User: The target is ORF070, or possibly one domain of it: MTTSVADKPYLKIKSLIALKGTNQKEVAKAIGMSRSLLSIKINRINGRDFTTSEAKKLADHLNVKVDDFF

The starting design is an 88-residue minibinder: SNLSDDQKVVVLDALLNIIEKAAEKGDKKIIKAGLDIIGEHFTLGDVFRVVLKEPKVGKKIKRVFKKLPPDKEIQDAEAVILEAAFPQ

In silico complex, binder last:
């Protein structure tokens, strides 16, 4: 089992947001998701996760690949 | 969520069969519809766990995706699903 899709928080997403000079509020707005739901999914609270469509939107907004989230 | 991992295997397998037949007919509209259903209802983790639980589904993903026509929207959906199914 790889740790990239385990129930661990998406720490690389947090780092990518900071590196790109944006924040979770602006990211959530850009991909059409509430700020609270984005935080829940980034932190995998209660096993919550991005759908593949949401992951694509997030990757496109940050100009990275979904692979970079892992 | 609302489906068990066993049910997710069955549903993903069925969607892949639909996409494969559409790809063999060159029907991009049906291919995109099938990929959209996956995109809206399967998480990154769902795809990973389905492939881990039933490796034959992983083989089917690879076989079906080789048949997909060149199309930006299709290729983008394909890439996300492959990355979730076979992480580094």
């Amino acid at each position: 089992m790889t740790t990239s899709v385990a129930d661990k928080p998406y720490l690389k997403i947090k780092s990518l947001i900071a590196l790109k000079g944006t924040n979770q509020k602006e990211v959530a707005k850009a991909i059409g998701m509430s700020r609270s739901l984005l935080s829940i999914k980034i932190n995998r609270i209660n096993g919550r996760d991005f759908t593949t469509s949401e992951a694509k939107k997030l990757a496109d907004h940050l100009n990275v690949k979904v692979d970079d989230f892992f | 969520s609302n489906l068990s991992d066993d049910q997710k295997v069955v549903v993903l397998d069925a969607l892949l069969n639909i996409i494969e037949k559409a790809a063999e007919k060159g029907d991009k509209k049906i291919i995109k519809a099938g990929l959209d259903i996956i995109g809206e209802h399967f998480t990154l983790g769902d795809v990973f766990r389905v492939v881990l639980k039933e490796p034959k589904v992983g083989k089917k993903i690879k076989r079906v995706f080789k048949k997909l026509p060149p199309d930006k929207e299709i290729q983008d959906a394909e890439a996300v699903i492959l990355e979730a199914a076979f992480p580094q």

How does it sit on the target?

Advisor: All structures and binding effects here are computed estimates, untested by experiment. The binder's Gly39, Phe42, Leu44 and Gly45 form backbone hydrogen bonds along the target from Asp49 to Ser53, with Thr43 and Leu44 also nestling against that stretch. From the binder's fifth helix, Asp76 pairs with target Lys56, Val80 rests on target Thr52, Lys56 and Val66, and Glu83 meets target Asp67. Each design is compared with the parent sequence, meaning the best one so far.

User: Can a binder with Leu44 to Val and Asp76 to Glu out-bind the starting design?

Advisor: No, it is predicted to fall short. Leu44 hydrogen-bonds to the backbone of target Phe50 and touches target Thr52 and Ala55, while Asp76 makes a salt bridge to target Lys56. Shortening one side chain and lengthening the other may spoil the fit, but the variant has no reliable pose to show how.

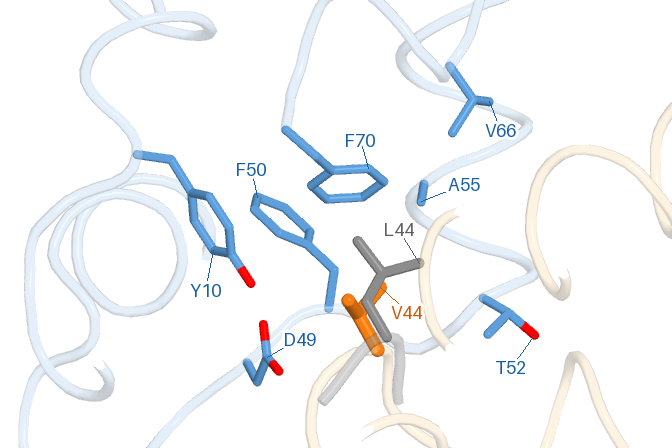
Leu44 to Val, with the old side chain gray, the new one orange, and target residues including Phe50, Thr52 and Ala55 blue. The close-ups each come from a single predicted structure, whose polar contacts are dashed; only those that persist from model to model count as bonds in the text.

User: Does Glu83 to Ser compromise binding?

Advisor: No, it is a large predicted improvement and becomes the parent sequence. Glu83 touches target Asp67 and hydrogen-bonds to its backbone. Serine bonds to that aspartate's side chain and also contacts target Val66, while binder Pro87 gains contact with target Phe70. A small, neutral hydroxyl probably suits this acidic neighbor better than a long, negative side chain.

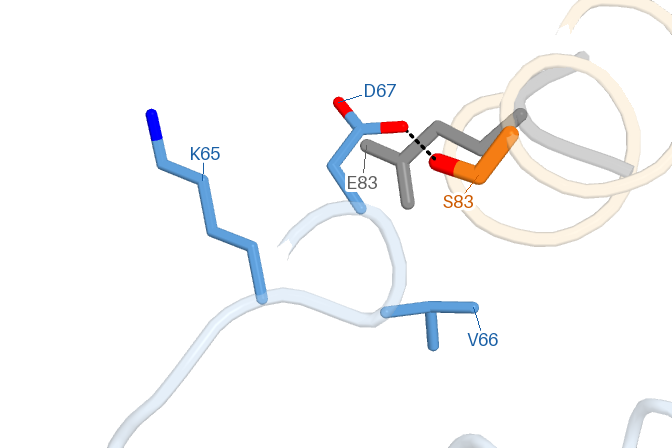
Glu83 to Ser beside target Lys65, Val66 and Asp67.

User: Do Asp36 to Asn and Ala77 to His make it a weaker binder?

Advisor: No, a stronger one by prediction, and both swaps carry forward. Neither position touches the target steadily, before or after. Elsewhere, binder Gly39 gains a hydrogen bond to target Ser53, and binder Lys72 approaches the similarly charged target Lys56. The benefit may be indirect and cannot be assigned to either swap.

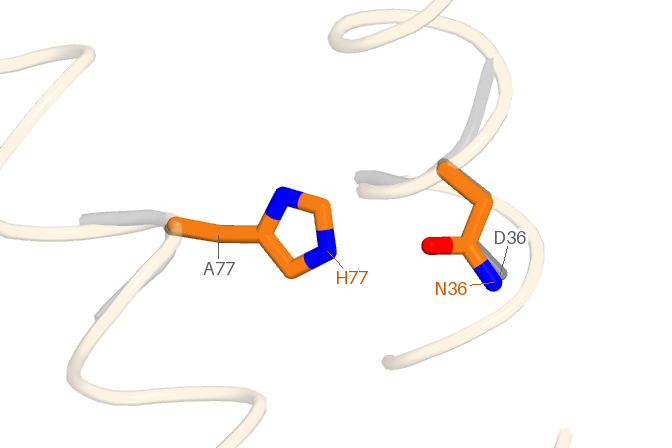
Asp36 to Asn and Ala77 to His, with no target residue near enough to draw.

User: Is it true that Phe42 to Tyr leaves binding unaffected?

Advisor: Yes, predicted binding is essentially unaffected, and the parent sequence keeps Phe42. Both residues make the same backbone hydrogen bond with target Thr52, which plausibly explains why an extra hydroxyl on the ring matters little.

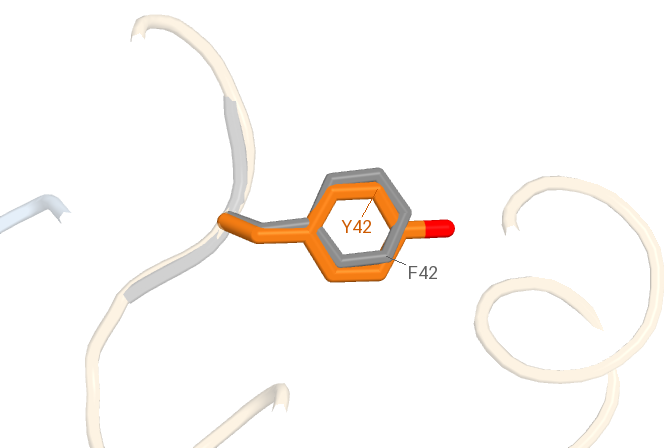
Phe42 to Tyr, with no target residue in drawing range.

User: Does the Thr43 to Trp design show enhanced affinity?

Advisor: No, its predicted affinity is greatly diminished. Thr43 sits in a loop against target Asp49, Phe50 and Thr51, and with tryptophan the binder cannot be placed confidently. The bulky ring system probably does not fit where the chains run so close.

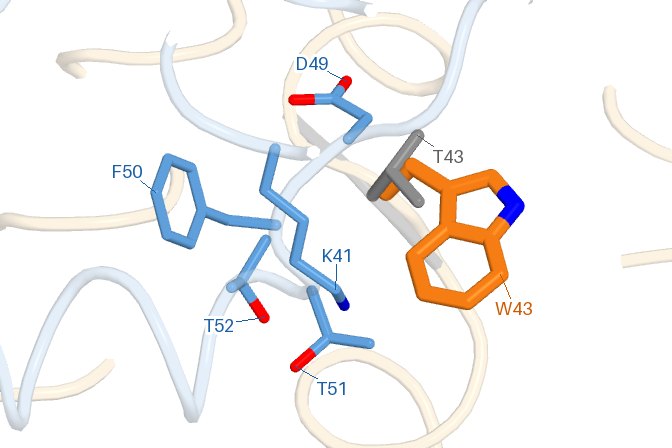
Thr43 to Trp near target Asp49, Phe50 and Thr51.

User: Up, down, or flat: binding after Ile38 to Tyr, Phe48 to Tyr and Val80 to Glu?

Advisor: Far down, the prediction says. In the parent sequence, Ile38 grazes target Thr52, Phe48 touches target Val5, and Val80 lies against target Thr52, Lys56 and Val66. The variant's placement is uncertain. Burying a charge at position 80 could be costly, though either tyrosine may contribute.

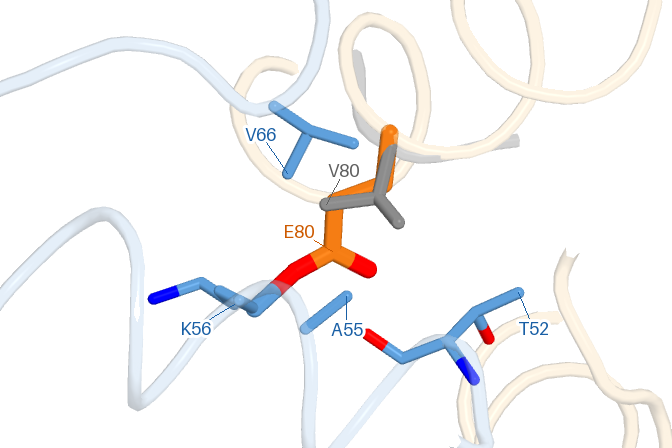
Val80 to Glu among target Thr52, Ala55, Lys56 and Val66.

User: Can Leu44 to Pro, Arg49 to Lys and Ile61 to Met together beat the parent sequence?

Advisor: No, modelled binding falls far short. Binder Arg49 and Ile61 lack steady target contacts, whereas Leu44 bonds to the backbone of target Phe50 and touches target Thr52, Ala55 and Phe70. No dependable pose emerges. Proline is a natural suspect because it cannot donate a backbone hydrogen bond, but its effect is not isolated.

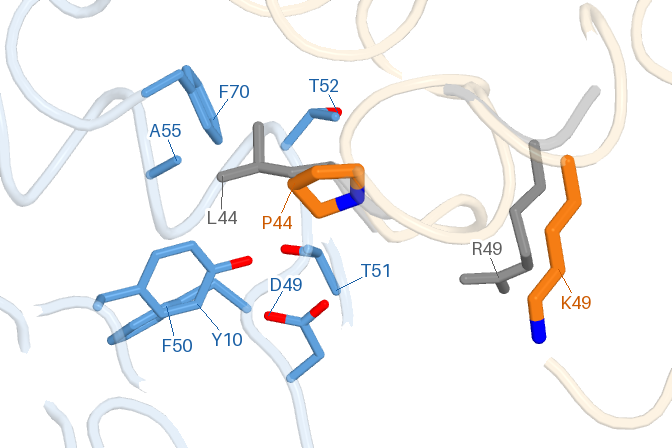
Leu44 to Pro and Arg49 to Lys, with target residues including Asp49, Phe50 and Phe70.

User: Does combining Phe42 to Tyr, Leu44 to Val and Asp76 to Glu compromise binding?

Advisor: Yes, severely in the prediction. The backbone bonds at binder positions 42 and 44 survive, but valine loses target Thr52 and Ala55 while still touching target Phe70. Glu76 keeps the salt bridge to target Lys56 yet lies near the negative target Asp60. Since Tyr42 alone is neutral, lost packing, charge repulsion or both seem likelier causes.

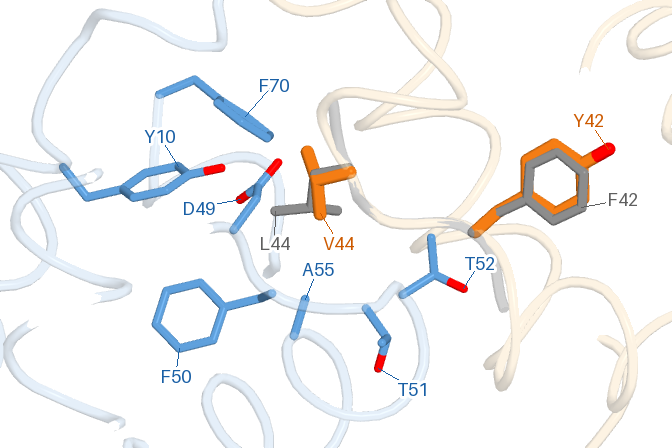
Leu44 to Val and Phe42 to Tyr, with target residues including Thr52, Ala55 and Phe70.

User: Do Glu40 to Lys and Ser83 to Gln weaken the binder?

Advisor: Yes, it is expected to be much weaker. Binder position 40 only brushes target Thr51 and Ser53 either way. Gln83 still touches target Val66 and Asp67, but bonds to their backbones instead of the aspartate side chain. Losing serine's bond may matter, as may the charge reversal at position 40.

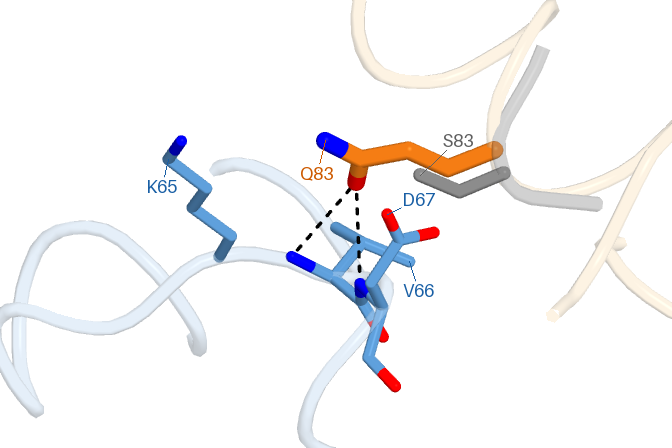
Ser83 to Gln beside target Lys65, Val66 and Asp67.

User: Would Gly45 to Arg with Val80 to Gln leave binding unaffected?

Advisor: No, computed binding drops sharply. Arg45 retains the backbone bond to target Asp49, leans on that residue and adds a salt bridge to target Asp7, and binder Leu44 now reaches target Val66. Gln80 keeps target Lys56 and Val66 but loses target Thr52. A polar side chain at position 80, or the loss of glycine at 45, may outweigh the added contacts.

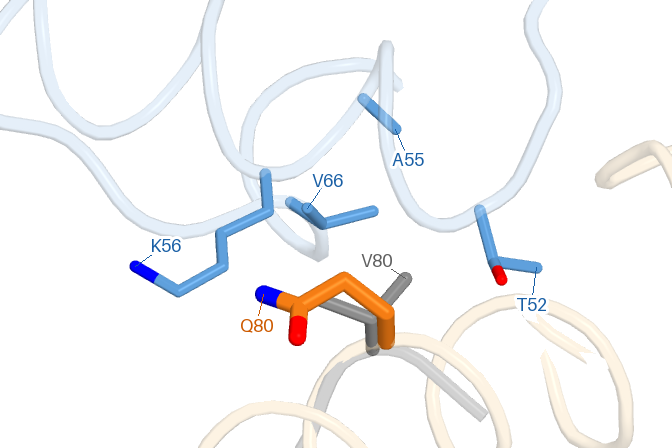
Val80 to Gln among target Thr52, Ala55, Lys56 and Val66.

User: Is affinity enhanced by Val47 to His and Gln88 to Leu?

Advisor: No, it is predicted to be much diminished. Val47 only skims target Thr52, and Gln88, at the binder's end, hardly reaches target Met1. The variant has no trustworthy pose, and such light contacts do not explain the loss.

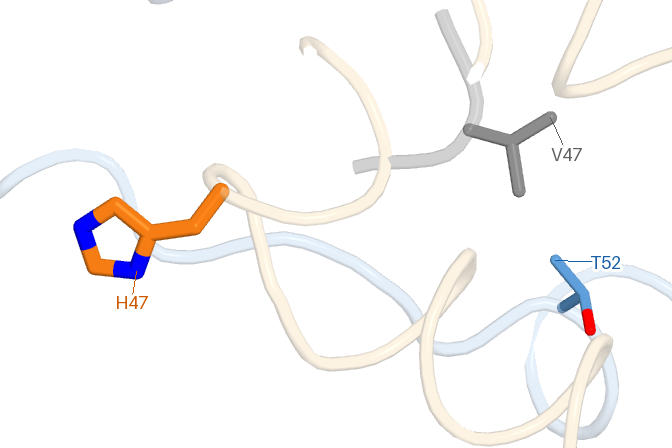
Val47 to His near target Thr52, laid onto the parent sequence's pose.

User: Is binding up, down, or flat with Gly39 to Gln, Ser83 to Tyr and Gln88 to Met?

Advisor: Steeply down, as modelled. Gly39 hydrogen-bonds to target Thr51 and Ser53, Ser83 bonds to target Asp67, and Gln88 grazes target Met1. The new contacts cannot be read reliably, but crowding where glycine or serine sits is plausible.

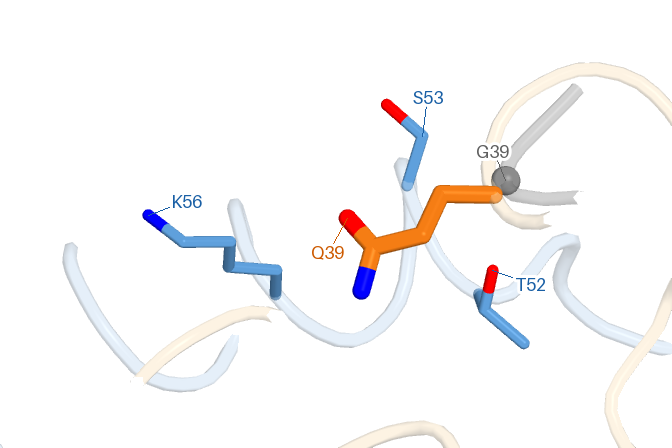
Gly39 to Gln near target Thr52, Ser53 and Lys56.

User: Can a design with Leu44 to Tyr, Phe48 to Met and Ser83 to Arg out-bind the parent sequence?

Advisor: No, it is predicted to trail far behind. The swaps replace residues touching target Thr52, Ala55 and Phe70 (Leu44), target Val5 (Phe48), and target Val66 and Asp67 (Ser83), and no convincing complex results. Tyrosine or arginine may be too large, though the swaps cannot be separated.

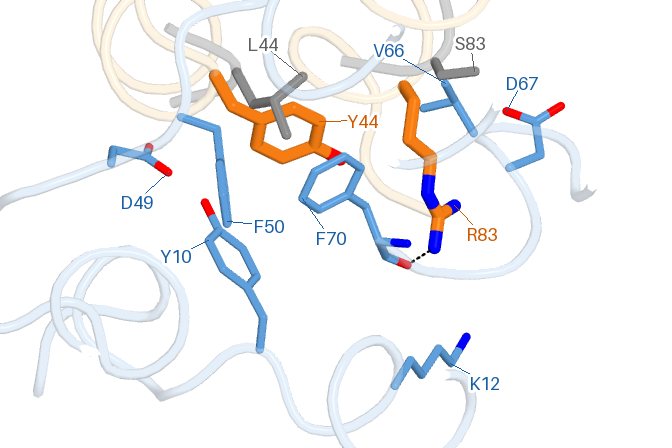
Leu44 to Tyr and Ser83 to Arg, with target residues including Phe50, Asp67 and Phe70.

User: Do Ile61 to Lys, Val80 to Leu and Ser83 to Tyr compromise binding?

Advisor: Yes, predicted binding suffers heavily. Ile61 has no steady target partner, but Val80 and Ser83 both press on target Val66 from the fifth helix. Enlarging them might push that helix away, although the variant's pose is too uncertain to tell.

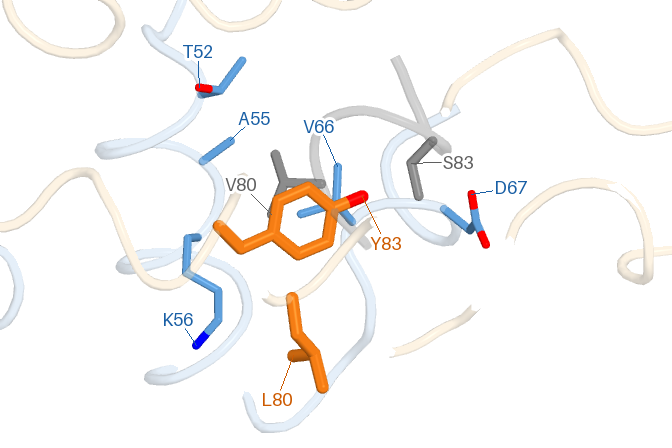
Val80 to Leu and Ser83 to Tyr near target Lys56, Val66 and Asp67, laid onto the parent sequence's pose.

User: Does Gly39 to Ala make it a weaker binder?

Advisor: Yes, weaker in the prediction. Alanine keeps the backbone-to-backbone bond with target Ser53 and rests against that residue, but glycine's bonds to the target's Thr51 and Ser53 side chains give way to one with target Thr52. Binder Ser83 also gains a bond to the backbone of target Asp67. Even a methyl group seems enough to disturb the second helix's close approach.

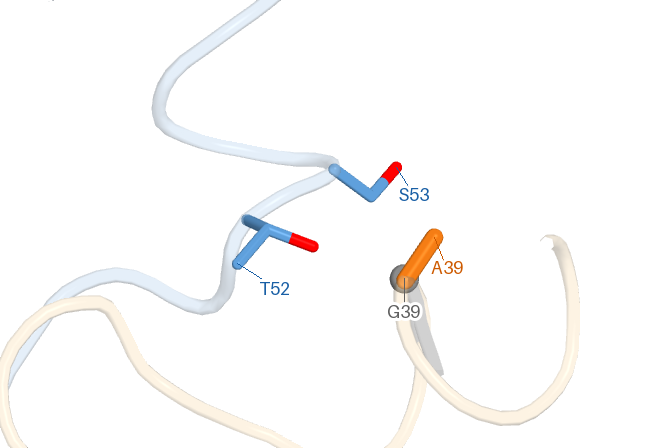
Gly39 to Ala beside target Thr52 and Ser53.

User: Is it true that Glu40 to Ser and Ser83 to Met leave binding as it is?

Advisor: No, a large drop is expected. Ser40, like glutamate, only brushes target Thr51 and Ser53. Met83 touches target Val66 and Asp67 and extends to target Phe70, but loses the hydrogen bond to Asp67. Extra nonpolar contact may be a poor substitute, though position 40 could share the blame.

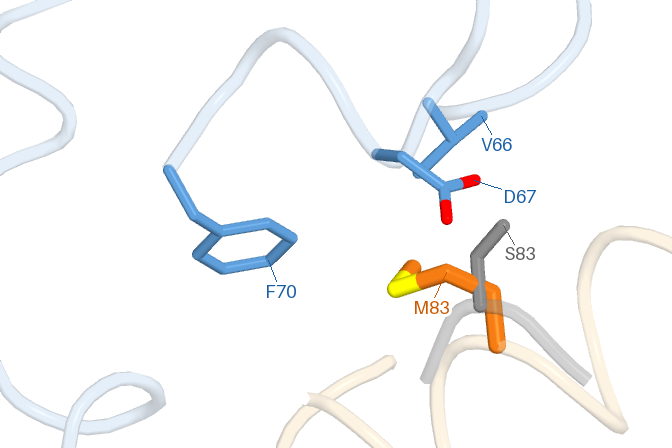
Ser83 to Met with target Val66, Asp67 and Phe70.

User: Do Lys28 to Glu, Gly34 to Val and Leu52 to Gln enhance affinity over the parent sequence?

Advisor: Yes, predicted affinity is enhanced, and this design becomes the parent sequence. These positions in the binder's second and third helices make no steady target contact before or after. Binder Lys72 is no longer close to target Lys56, but that also happens with the neutral Phe42 to Tyr swap, so the contacts leave the gain unexplained.

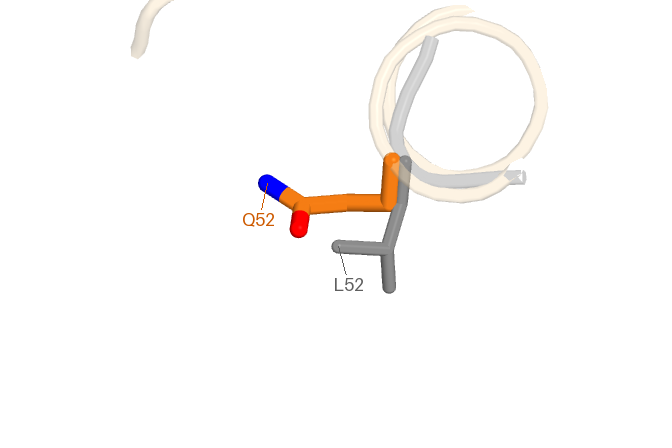
Leu52 to Gln, with no target residue close enough to show.

User: Up, down, or flat after Gly45 to Leu, Val47 to Gln and Ala84 to Val?

Advisor: Far down in computed binding. The backbone of Gly45 bonds to target Asp49, while Val47 and Ala84 lightly touch target Thr52 and Phe70, respectively. The variant finds no clear seat on the target. Every swap adds bulk, so crowding is possible at any of them.

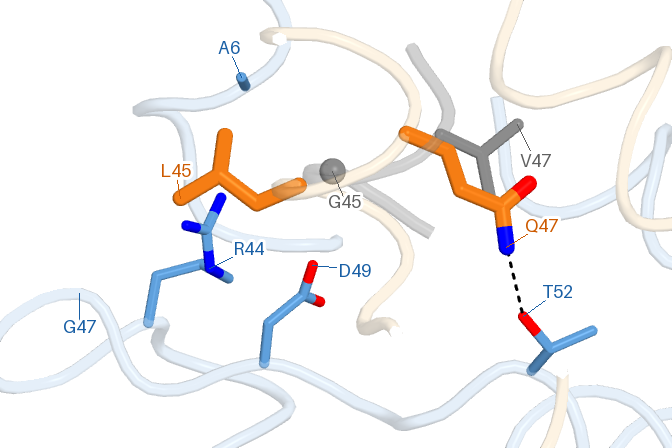
Gly45 to Leu and Val47 to Gln, with target residues including Arg44, Asp49 and Thr52.

User: Which design is best overall?

Advisor: The one combining Glu83 to Ser, Asp36 to Asn, Ala77 to His, Lys28 to Glu, Gly34 to Val and Leu52 to Gln. It is predicted to bind far better than the start, with a confidently modelled interface.

Its sequence is: SNLSDDQKVVVLDALLNIIEKAAEKGDEKIIKAVLNIIGEHFTLGDVFRVVQKEPKVGKKIKRVFKKLPPDKEIQDHEAVILSAAFPQ

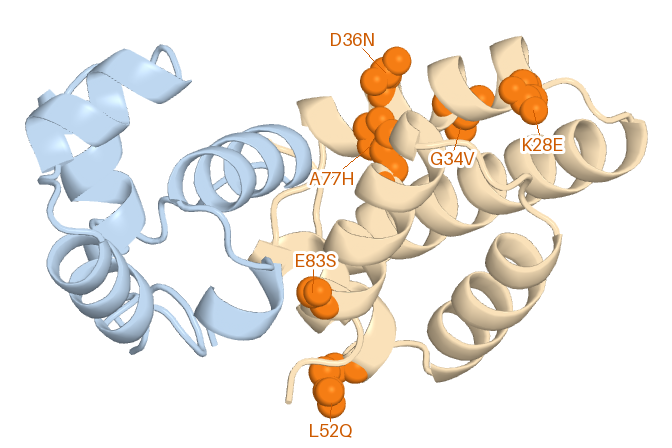
The final complex, with the target pale blue, the binder pale orange and side chains that differ from the start as orange spheres.

User: What does this target want from a binder?

Advisor: The predictions favor a backbone lying close along target Asp49 to Ser53, hydrogen-bonded through binder positions 39, 42, 44 and 45. They prefer glycine at 39 and threonine over tryptophan at 43, while 42 accepts phenylalanine or tyrosine. The clearest gain is a small hydrogen-bonding serine at binder position 83, facing target Asp67.

Less certainly, because the evidence comes from combined swaps, they favor keeping the binder's Gly45, its Asp76 beside target Lys56, its nonpolar Leu44 against target Tyr10, Thr52, Ala55 and Phe70, and its compact Val80 against target Thr52, Lys56 and Val66.

Swaps outside the interface can improve predicted binding too. Within it, the predictions argue against bulk at binder positions 39, 43, 45 and 83, a reshaped side chain at 44, and a larger or polar one at 80.